# Editing a minibinder against sigma factor SigW

The target is RNA polymerase sigma factor SigW from Bacillota.

Target sequence: MNEERIVCELKAGNYTVFKEIVDLFKNRVFGMAYKFTNSYEEAQDLSQEIFLKIYKEIGSFRFESKLSTWIYRISINTCLDWKRKNSKIKILSTSIINDDDETVELDIKDDKPLPDEVFIQSESQREVHELVYGLPDKYKTVIIMYHFNNMSYQDISIALNIPERTVETRLYRARRLLKDELTKLNERGGYKWNAKKS

Starting binder sequence: SLSKEKEAVLETLKEAKKAFAELLKSKDPKEKKKNYKKFKKAYQDFQDSLSKFFPLALLDDDPEAIDLFRKIRNQ

Co-folded model of the target and the binder:
């Protein structure tokens, strides 16, 4: 991606360039939002909120980080804000209803590729989603950023404003929590994750 | 097995990329709709294979497999 070209075009008001950003990040932003909301409809609305914020702020991007790092910072902070607001039962659901009323079912007929239409379609996908969804937010955040969005320790450090060593420690603890949970599921449910059994 | 699921991830990624390329070449609305459905299916298969691979990588505590998971998603 030519970040300089994209920023210059956006400052000139070329809306077409912003679509390139949406197409590139739409699936990962939706996946991130879904891991916080556990609801397709809420994740879709949260994703729209994230891209609206990116659109409003992209003109101030100064290349002090990778564009992807900057986008994921906005994305994760918006998700965390959503989580905090929804733990108090806020008016966000009313806003979602309005979005549903205005969103008409037009995107299904779009002839463009829509990777963000990848919804949980299998038991395996649901199992991984539930595993990550159940993590405490600080561990969930670094798992999403590192393992799902392929951010480096440095990128995550910049995005979360924490030392790289803290990123590394949180990832280690998060993976151990996940492994412990998987081990329990295997023992209790007769789980099919017995790769070493055969 | 971890090796079997790694192979499945790589194969489904290849098919998803192929289907995406065919979708981008589509010029007729009927062809685009058909190729979109094909791409959607291929991408779902890829996501499913990733979902089977990730837990195995965690259970084996294999740093190389864990790192492969994040790199493949970026493609």
């Amino acid at each position: 991606m030519n970040e300089e070209r994209i920023v210059c075009e956006l400052k000139a008001g070329n809306y077409t360039v912003f679509k390139e950003i949406v197409d590139l990040f739409k699936n990962r932003v939706f996946g991130m939002a879904y891991k916080f909301t556990n609801s397709y409809e809420e994740a879709q609305d949260l994703s729209q909120e994230i891209f609206l914020k990116i659109y409003k702020e992209i003109g101030s991007f100064r290349f002090e980080s990778k564009l992807s790092t900057w986008i994921y910072r906005i994305s994760i902070n918006t998700c965390l804000d959503w989580k905090r607001k929804n733990s108090k039962i806020k008016i966000l659901s009313t806003s979602i209803i309005n979005d549903d009323d205005e969103t008409v079912e037009l995107d299904i007929k779009d002839d463009k590729p829509l990777p963000d239409e990848v919804f949980i379609q299998s038991e395996s996908q649901r199992e991984v989603h539930e595993l990550v969804y159940g993590l405490p937010d600080k561990y969930k955040t670094v798992i999403i950023m590192y393992h799902f969005n392929n951010m480096s320790y440095q990128d995550i450090s910049i995005a979360l404003n924490i030392p790289e060593r803290t990123v590394e420690t949180r990832l280690y603890r998060a993976r151990r929590l996940l492994k412990d949970e998987l081990t329990k599921l295997n023992e209790r449910g007769g789980y099919k994750w017995n790769a070493k059994k055969s | 097995s971890l090796s079997k699921e790694k192979e499945a991830v790589l194969e489904t990624l290849k098919e998803a990329k192929k289907a995406f390329a065919e979708l981008l070449k589509s010029k007729d609305p009927k062809e685009k709709k058909k190729n979109y459905k094909k791409f959607k299916k291929a991408y779902q298969d890829f996501q499913d294979s990733l979902s089977k691979f990730f837990p195995l990588a965690l259970l084996d505590d294999d740093p190389e497999a864990i790192d492969l998971f994040r790199k493949i998603r970026n493609q």

All structures and binding outcomes here are computed predictions, not measurements.

## Design 1: L56R

Each design is compared with the template, the best binder so far, initially the starting sequence. Here binder L56, in helix 2, rests against target W193 and A195. With arginine in its place, predicted affinity decreases sharply, and the edit is dropped. The complex cannot be modelled reliably, but a charged group probably suits this nonpolar patch poorly.

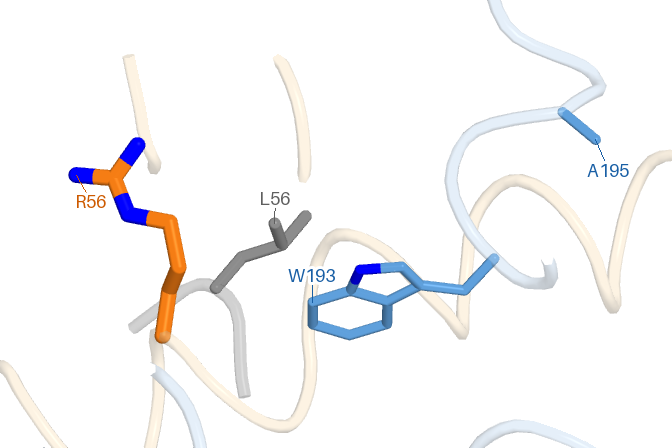
L56R near target W193 and A195, with the old side chain gray, the new one orange and target residues blue. Throughout, dashed lines are the polar contacts of just the one model drawn; some don't hold up in repeat predictions, and the text doesn't count them.

## Design 2: R70F

Binder R70, in helix 3, lies against target Y146, H147 and N150, and hydrogen-bonds to N150 and the backbone of Y146 and M151. The phenylalanine variant underperforms in silico and is discarded. Its placement is uncertain, though a phenyl ring cannot replace arginine's hydrogen bonds, which likely explains the loss.

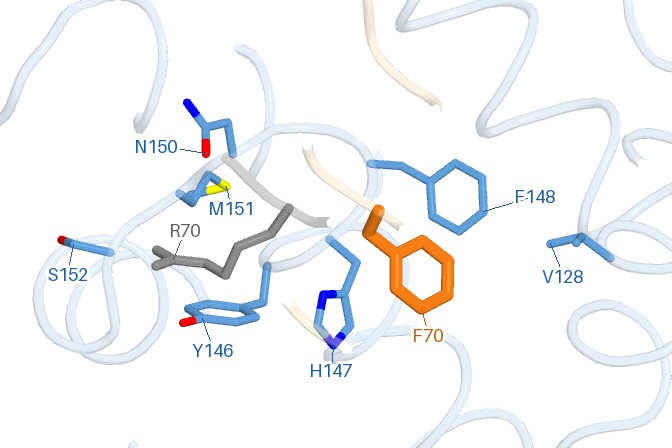
R70F beside target Y146, H147, N150 and M151.

## Design 3: P55L

Binder P55 sits in helix 2, touching target V128, L182 and W193. Predicted affinity increases with leucine, and this design becomes the template.

L55 keeps those partners and adds target S124, to which binder D48 now hydrogen-bonds. Binder F54 loses target F148, and binder L58 loses target L182. Leucine plausibly fills the hydrophobic site better while restoring the helical backbone NH that proline lacks.

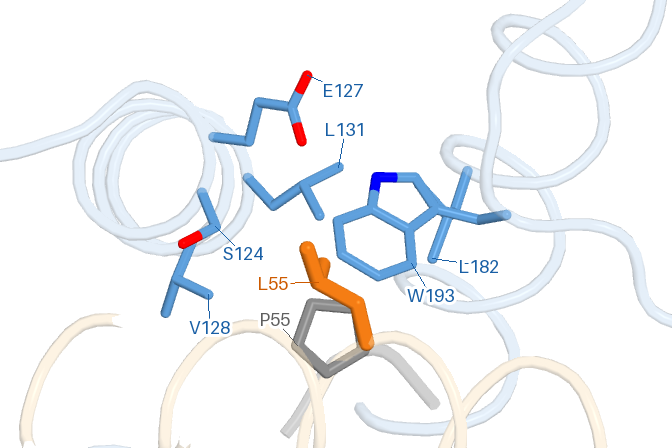
P55L among target S124, V128, L182 and W193.

## Design 4: Q75L

Q75, the binder's C-terminal residue, makes no persistent contact with the target. The leucine version outperforms the template in silico and replaces it. L75 has no lasting partner either. Binder R70 gains a hydrogen bond to target Y146, but the contacts do not explain how the edit helps.

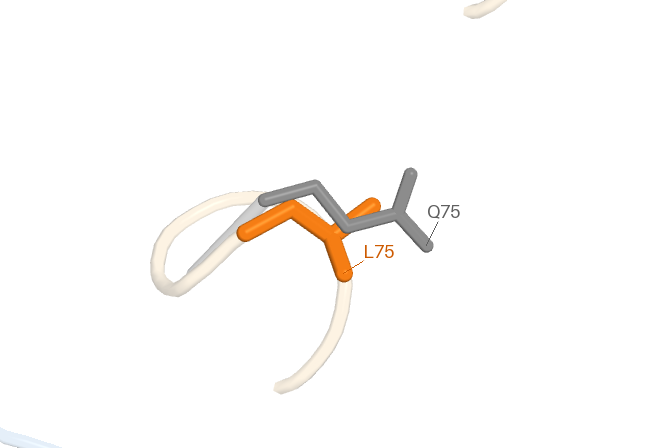
Q75L, with no target residue close enough to draw.

## Design 5: N74Q

Near the end of helix 3, binder N74 hydrogen-bonds to target R28 and touches N150. Lengthening it to glutamine decreases predicted affinity, so asparagine stays. Q74 still meets N150, but the R28 bond disappears, as does a bond from binder R70 to target Y146. The extra methylene probably puts the amide out of position.

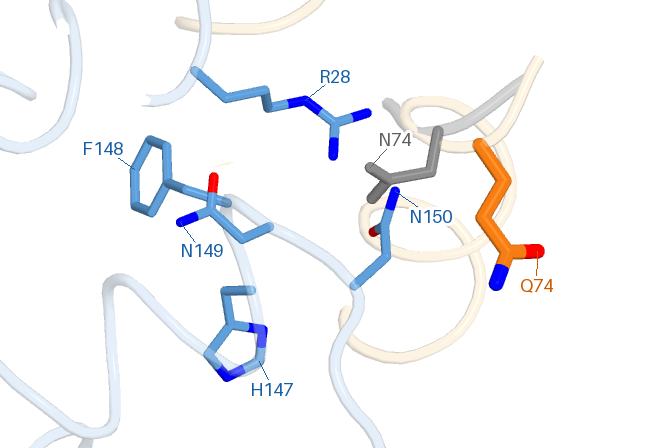
N74Q near target R28 and N150.

## Design 6: F54L

In the template, binder F54 in helix 2 leans on target V128. The leucine variant underperforms by a wide margin in silico and is set aside. No dependable binding arrangement emerges. Since leucine is also hydrophobic, the ring's size or flat shape may be what matters.

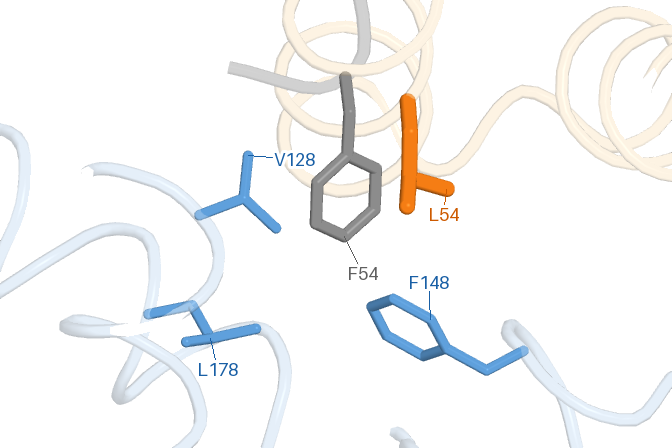
F54L near target V128, F148 and L178.

## Design 7: F69I

Binder F69, in helix 3, nestles against target H147 and F148. Predicted affinity decreases with isoleucine, and the template is unchanged. I69 holds neither contact, while binder R73 moves its hydrogen bond from the backbone of target F148 to that of H147. The shorter, branched side chain apparently cannot reach the two target rings.

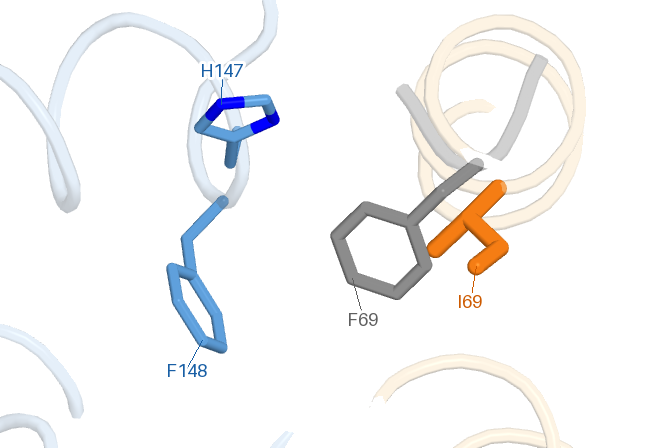
F69I facing target H147 and F148.

## Design 8: F54Y

This edit adds a hydroxyl to binder F54, the ring touching target V128. The result is a large decrease in predicted affinity, and phenylalanine is retained. The model gives no trustworthy placement. Together with F54L, this suggests a closely fitted nonpolar site that needs the ring but has no room or partner for a hydroxyl.

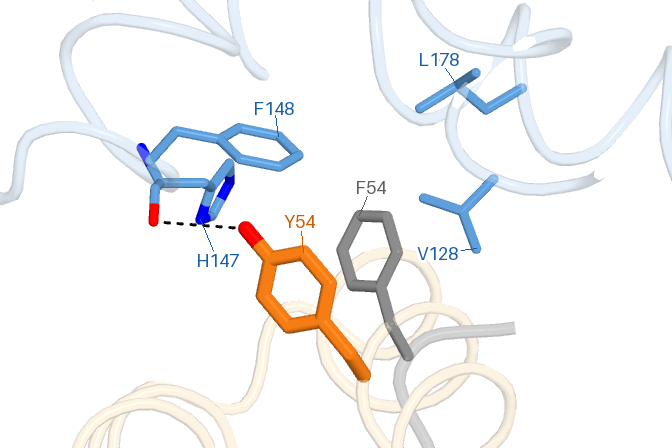
F54Y near target V128, H147, F148 and L178.

## Design 9: K40Y

Binder K40, in helix 2, only grazes target E117. With tyrosine, predicted affinity is essentially unchanged, and the edit is not adopted. Y40 forms a hydrogen bond to target Q121. At the rim of the interface, such a bond may gain little over bonding to water.

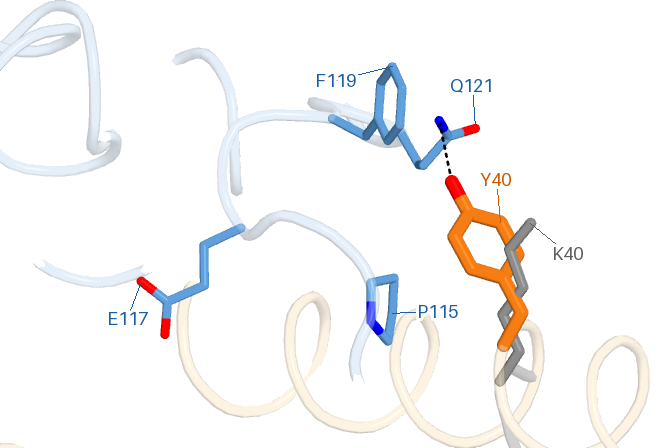
K40Y near target E117 and Q121.

## Design 10: L58Y

Binder L58, in helix 2, contacts target L178. Tyrosine here greatly underperforms in silico and is not kept. The binding geometry is too uncertain to read, but a long, rigid ring with a polar tip may crowd the target helix.

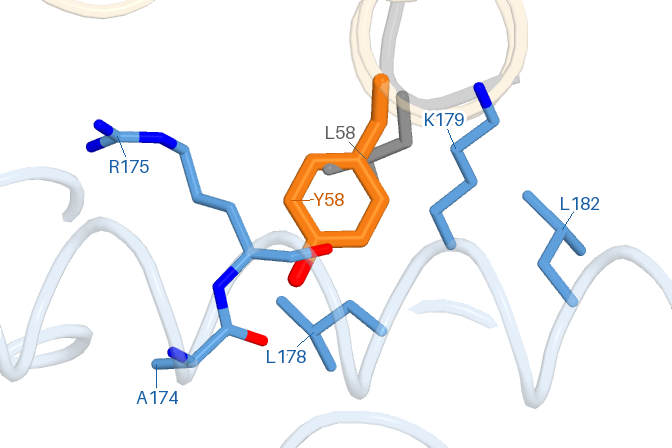
L58Y, overlaid on the template's pose, near target R175, L178 and L182.

## Design 11: I66F

Binder I66, in helix 3, touches target R175. Phenylalanine increases predicted affinity and is carried into the template. F66 contacts both R175 and target H147, so the broader ring seems to span a gap that isoleucine leaves open.

Elsewhere, binder F54 regains target F148, the backbone of binder L59 bonds to target K179, and binder N74 meets target N149. The gain comes despite losing binder D61's salt bridge to K179 and binder D67's hydrogen bond to target Y146.

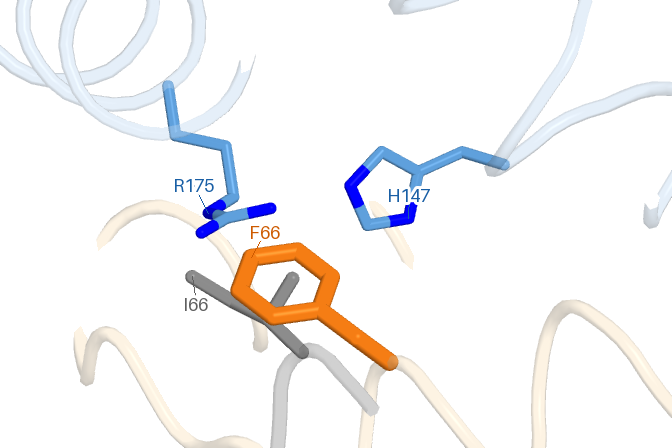
I66F beside target H147 and R175.

## Design 12: R73V

Binder R73, in helix 3, lies against target F148 and bonds to its backbone. Its own backbone bonds to target R28, and its positive charge sits near R28 and K35. Predicted affinity decreases steeply with valine, which is not carried forward.

The binder adopts a different pose, with V73 touching target S124 and bonding through its backbone to Q125. Valine may be too short to hold F148, and its branched shape is less favorable in a helix.

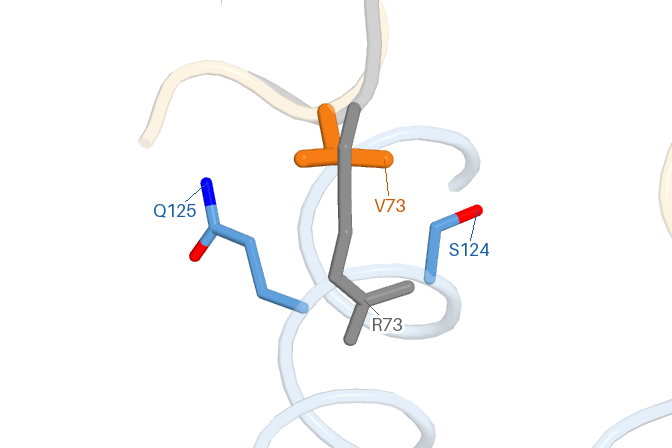
R73V near target S124 and Q125, with the old binder overlaid on the new pose.

## Design 13: L23F

Binder L23, in helix 1, has no consistent target partner. The phenylalanine variant performs about as well as the template in silico, so leucine remains. F23 also stays off the target, which probably explains the tolerance. Binder S1 loses its backbone bond to target S198, and binder N74 loses target N149, at no evident cost.

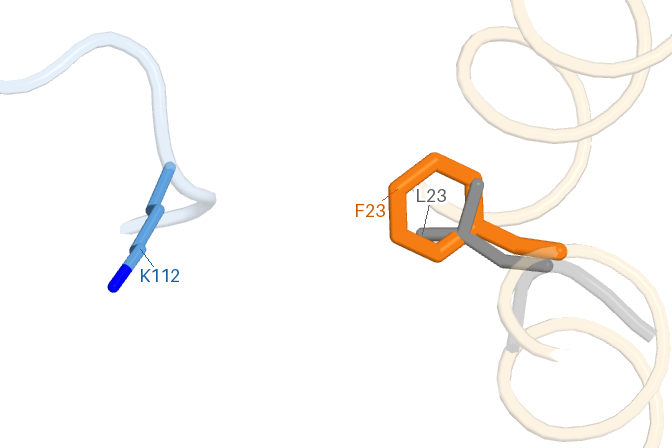
L23F near target K112.

## Design 14: S51A

Binder S51, in helix 2, sits against target S124 and Q125. Predicted affinity holds level with alanine, and the template stands. A51 keeps both contacts, suggesting that the hydroxyl is dispensable. Hydrogen bonds from binder S1, Q44 and the D48 backbone to target S198, Q125 and S124, respectively, vanish without a clear penalty.

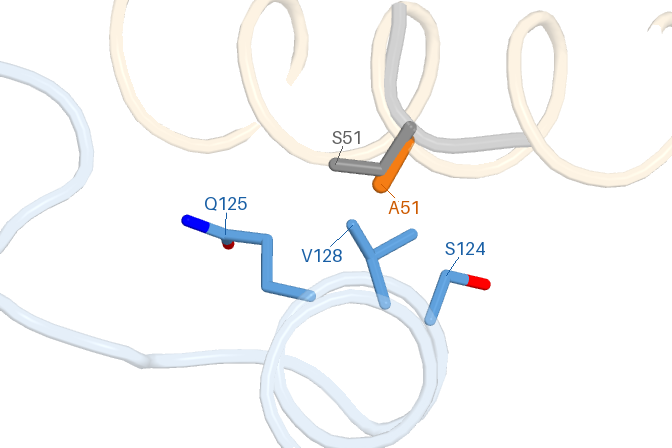
S51A near target S124, Q125 and V128.

## Design 15: R73Y

Tyrosine replaces binder R73, which contacts target F148 and R28 and places like charge near R28 and K35. This design roughly matches the template in silico and is not adopted.

Y73 retains the F148 contact but loses arginine's hydrogen bonds, and the bonds from binder S1 and Q44 again disappear. Relief of charge repulsion may offset the losses. Alongside R73V, this suggests that reaching F148 matters more than carrying a charge.

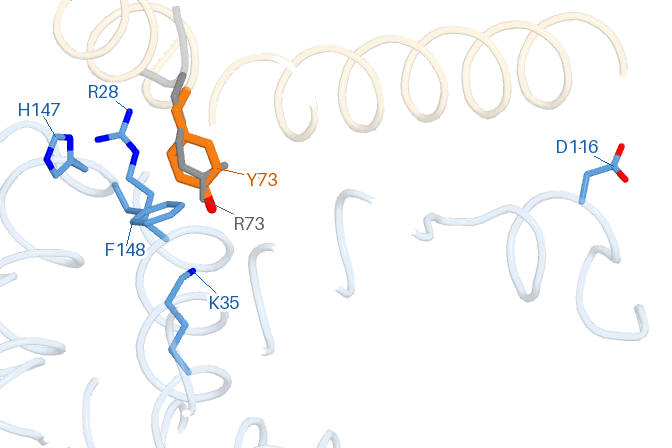
R73Y near target R28, K35 and F148.

## The resulting binder

The best overall is design 11, combining P55L, Q75L and I66F. It far outperforms the starting binder in silico, and its interface is predicted with confidence.

Final sequence: SLSKEKEAVLETLKEAKKAFAELLKSKDPKEKKKNYKKFKKAYQDFQDSLSKFFLLALLDDDPEAFDLFRKIRNL

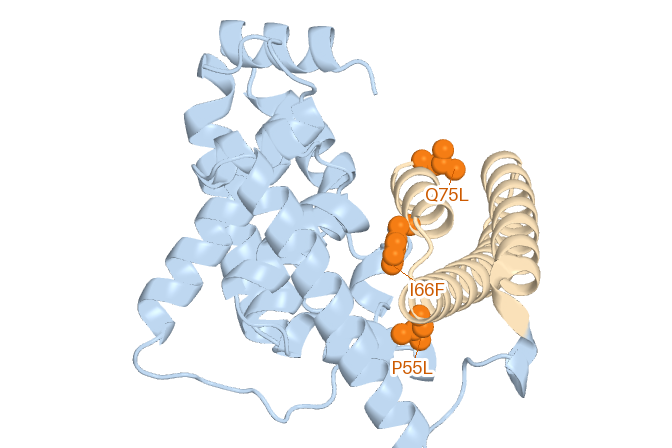
The final complex, with the target pale blue, the binder pale orange and the side chains that differ from the start as orange spheres.

## What this target wants

The predictions favor well-fitted hydrophobic side chains on binder helix 2, facing target V128, F148, L178, L182 and W193. That means phenylalanine at 54 and leucine at 55 and 58, with the unedited L59 also in contact. They disfavor leucine or tyrosine at 54, tyrosine at 58 and, at least in the starting binder, arginine at 56.

On binder helix 3, they favor phenylalanine over isoleucine at 66 and 69, against target H147, F148 and R175. Polar contacts also appear to need a precise fit: arginine rather than phenylalanine at 70 for target Y146 and N150, and asparagine rather than glutamine at 74 for target R28. Binder position 73 accepts arginine or tyrosine, both long enough to reach F148, whereas valine is best avoided.

Binder positions 23, 40 and 51 tolerate the substitutions tried without a predicted gain, and leucine at 75 is favored for reasons the contacts leave open.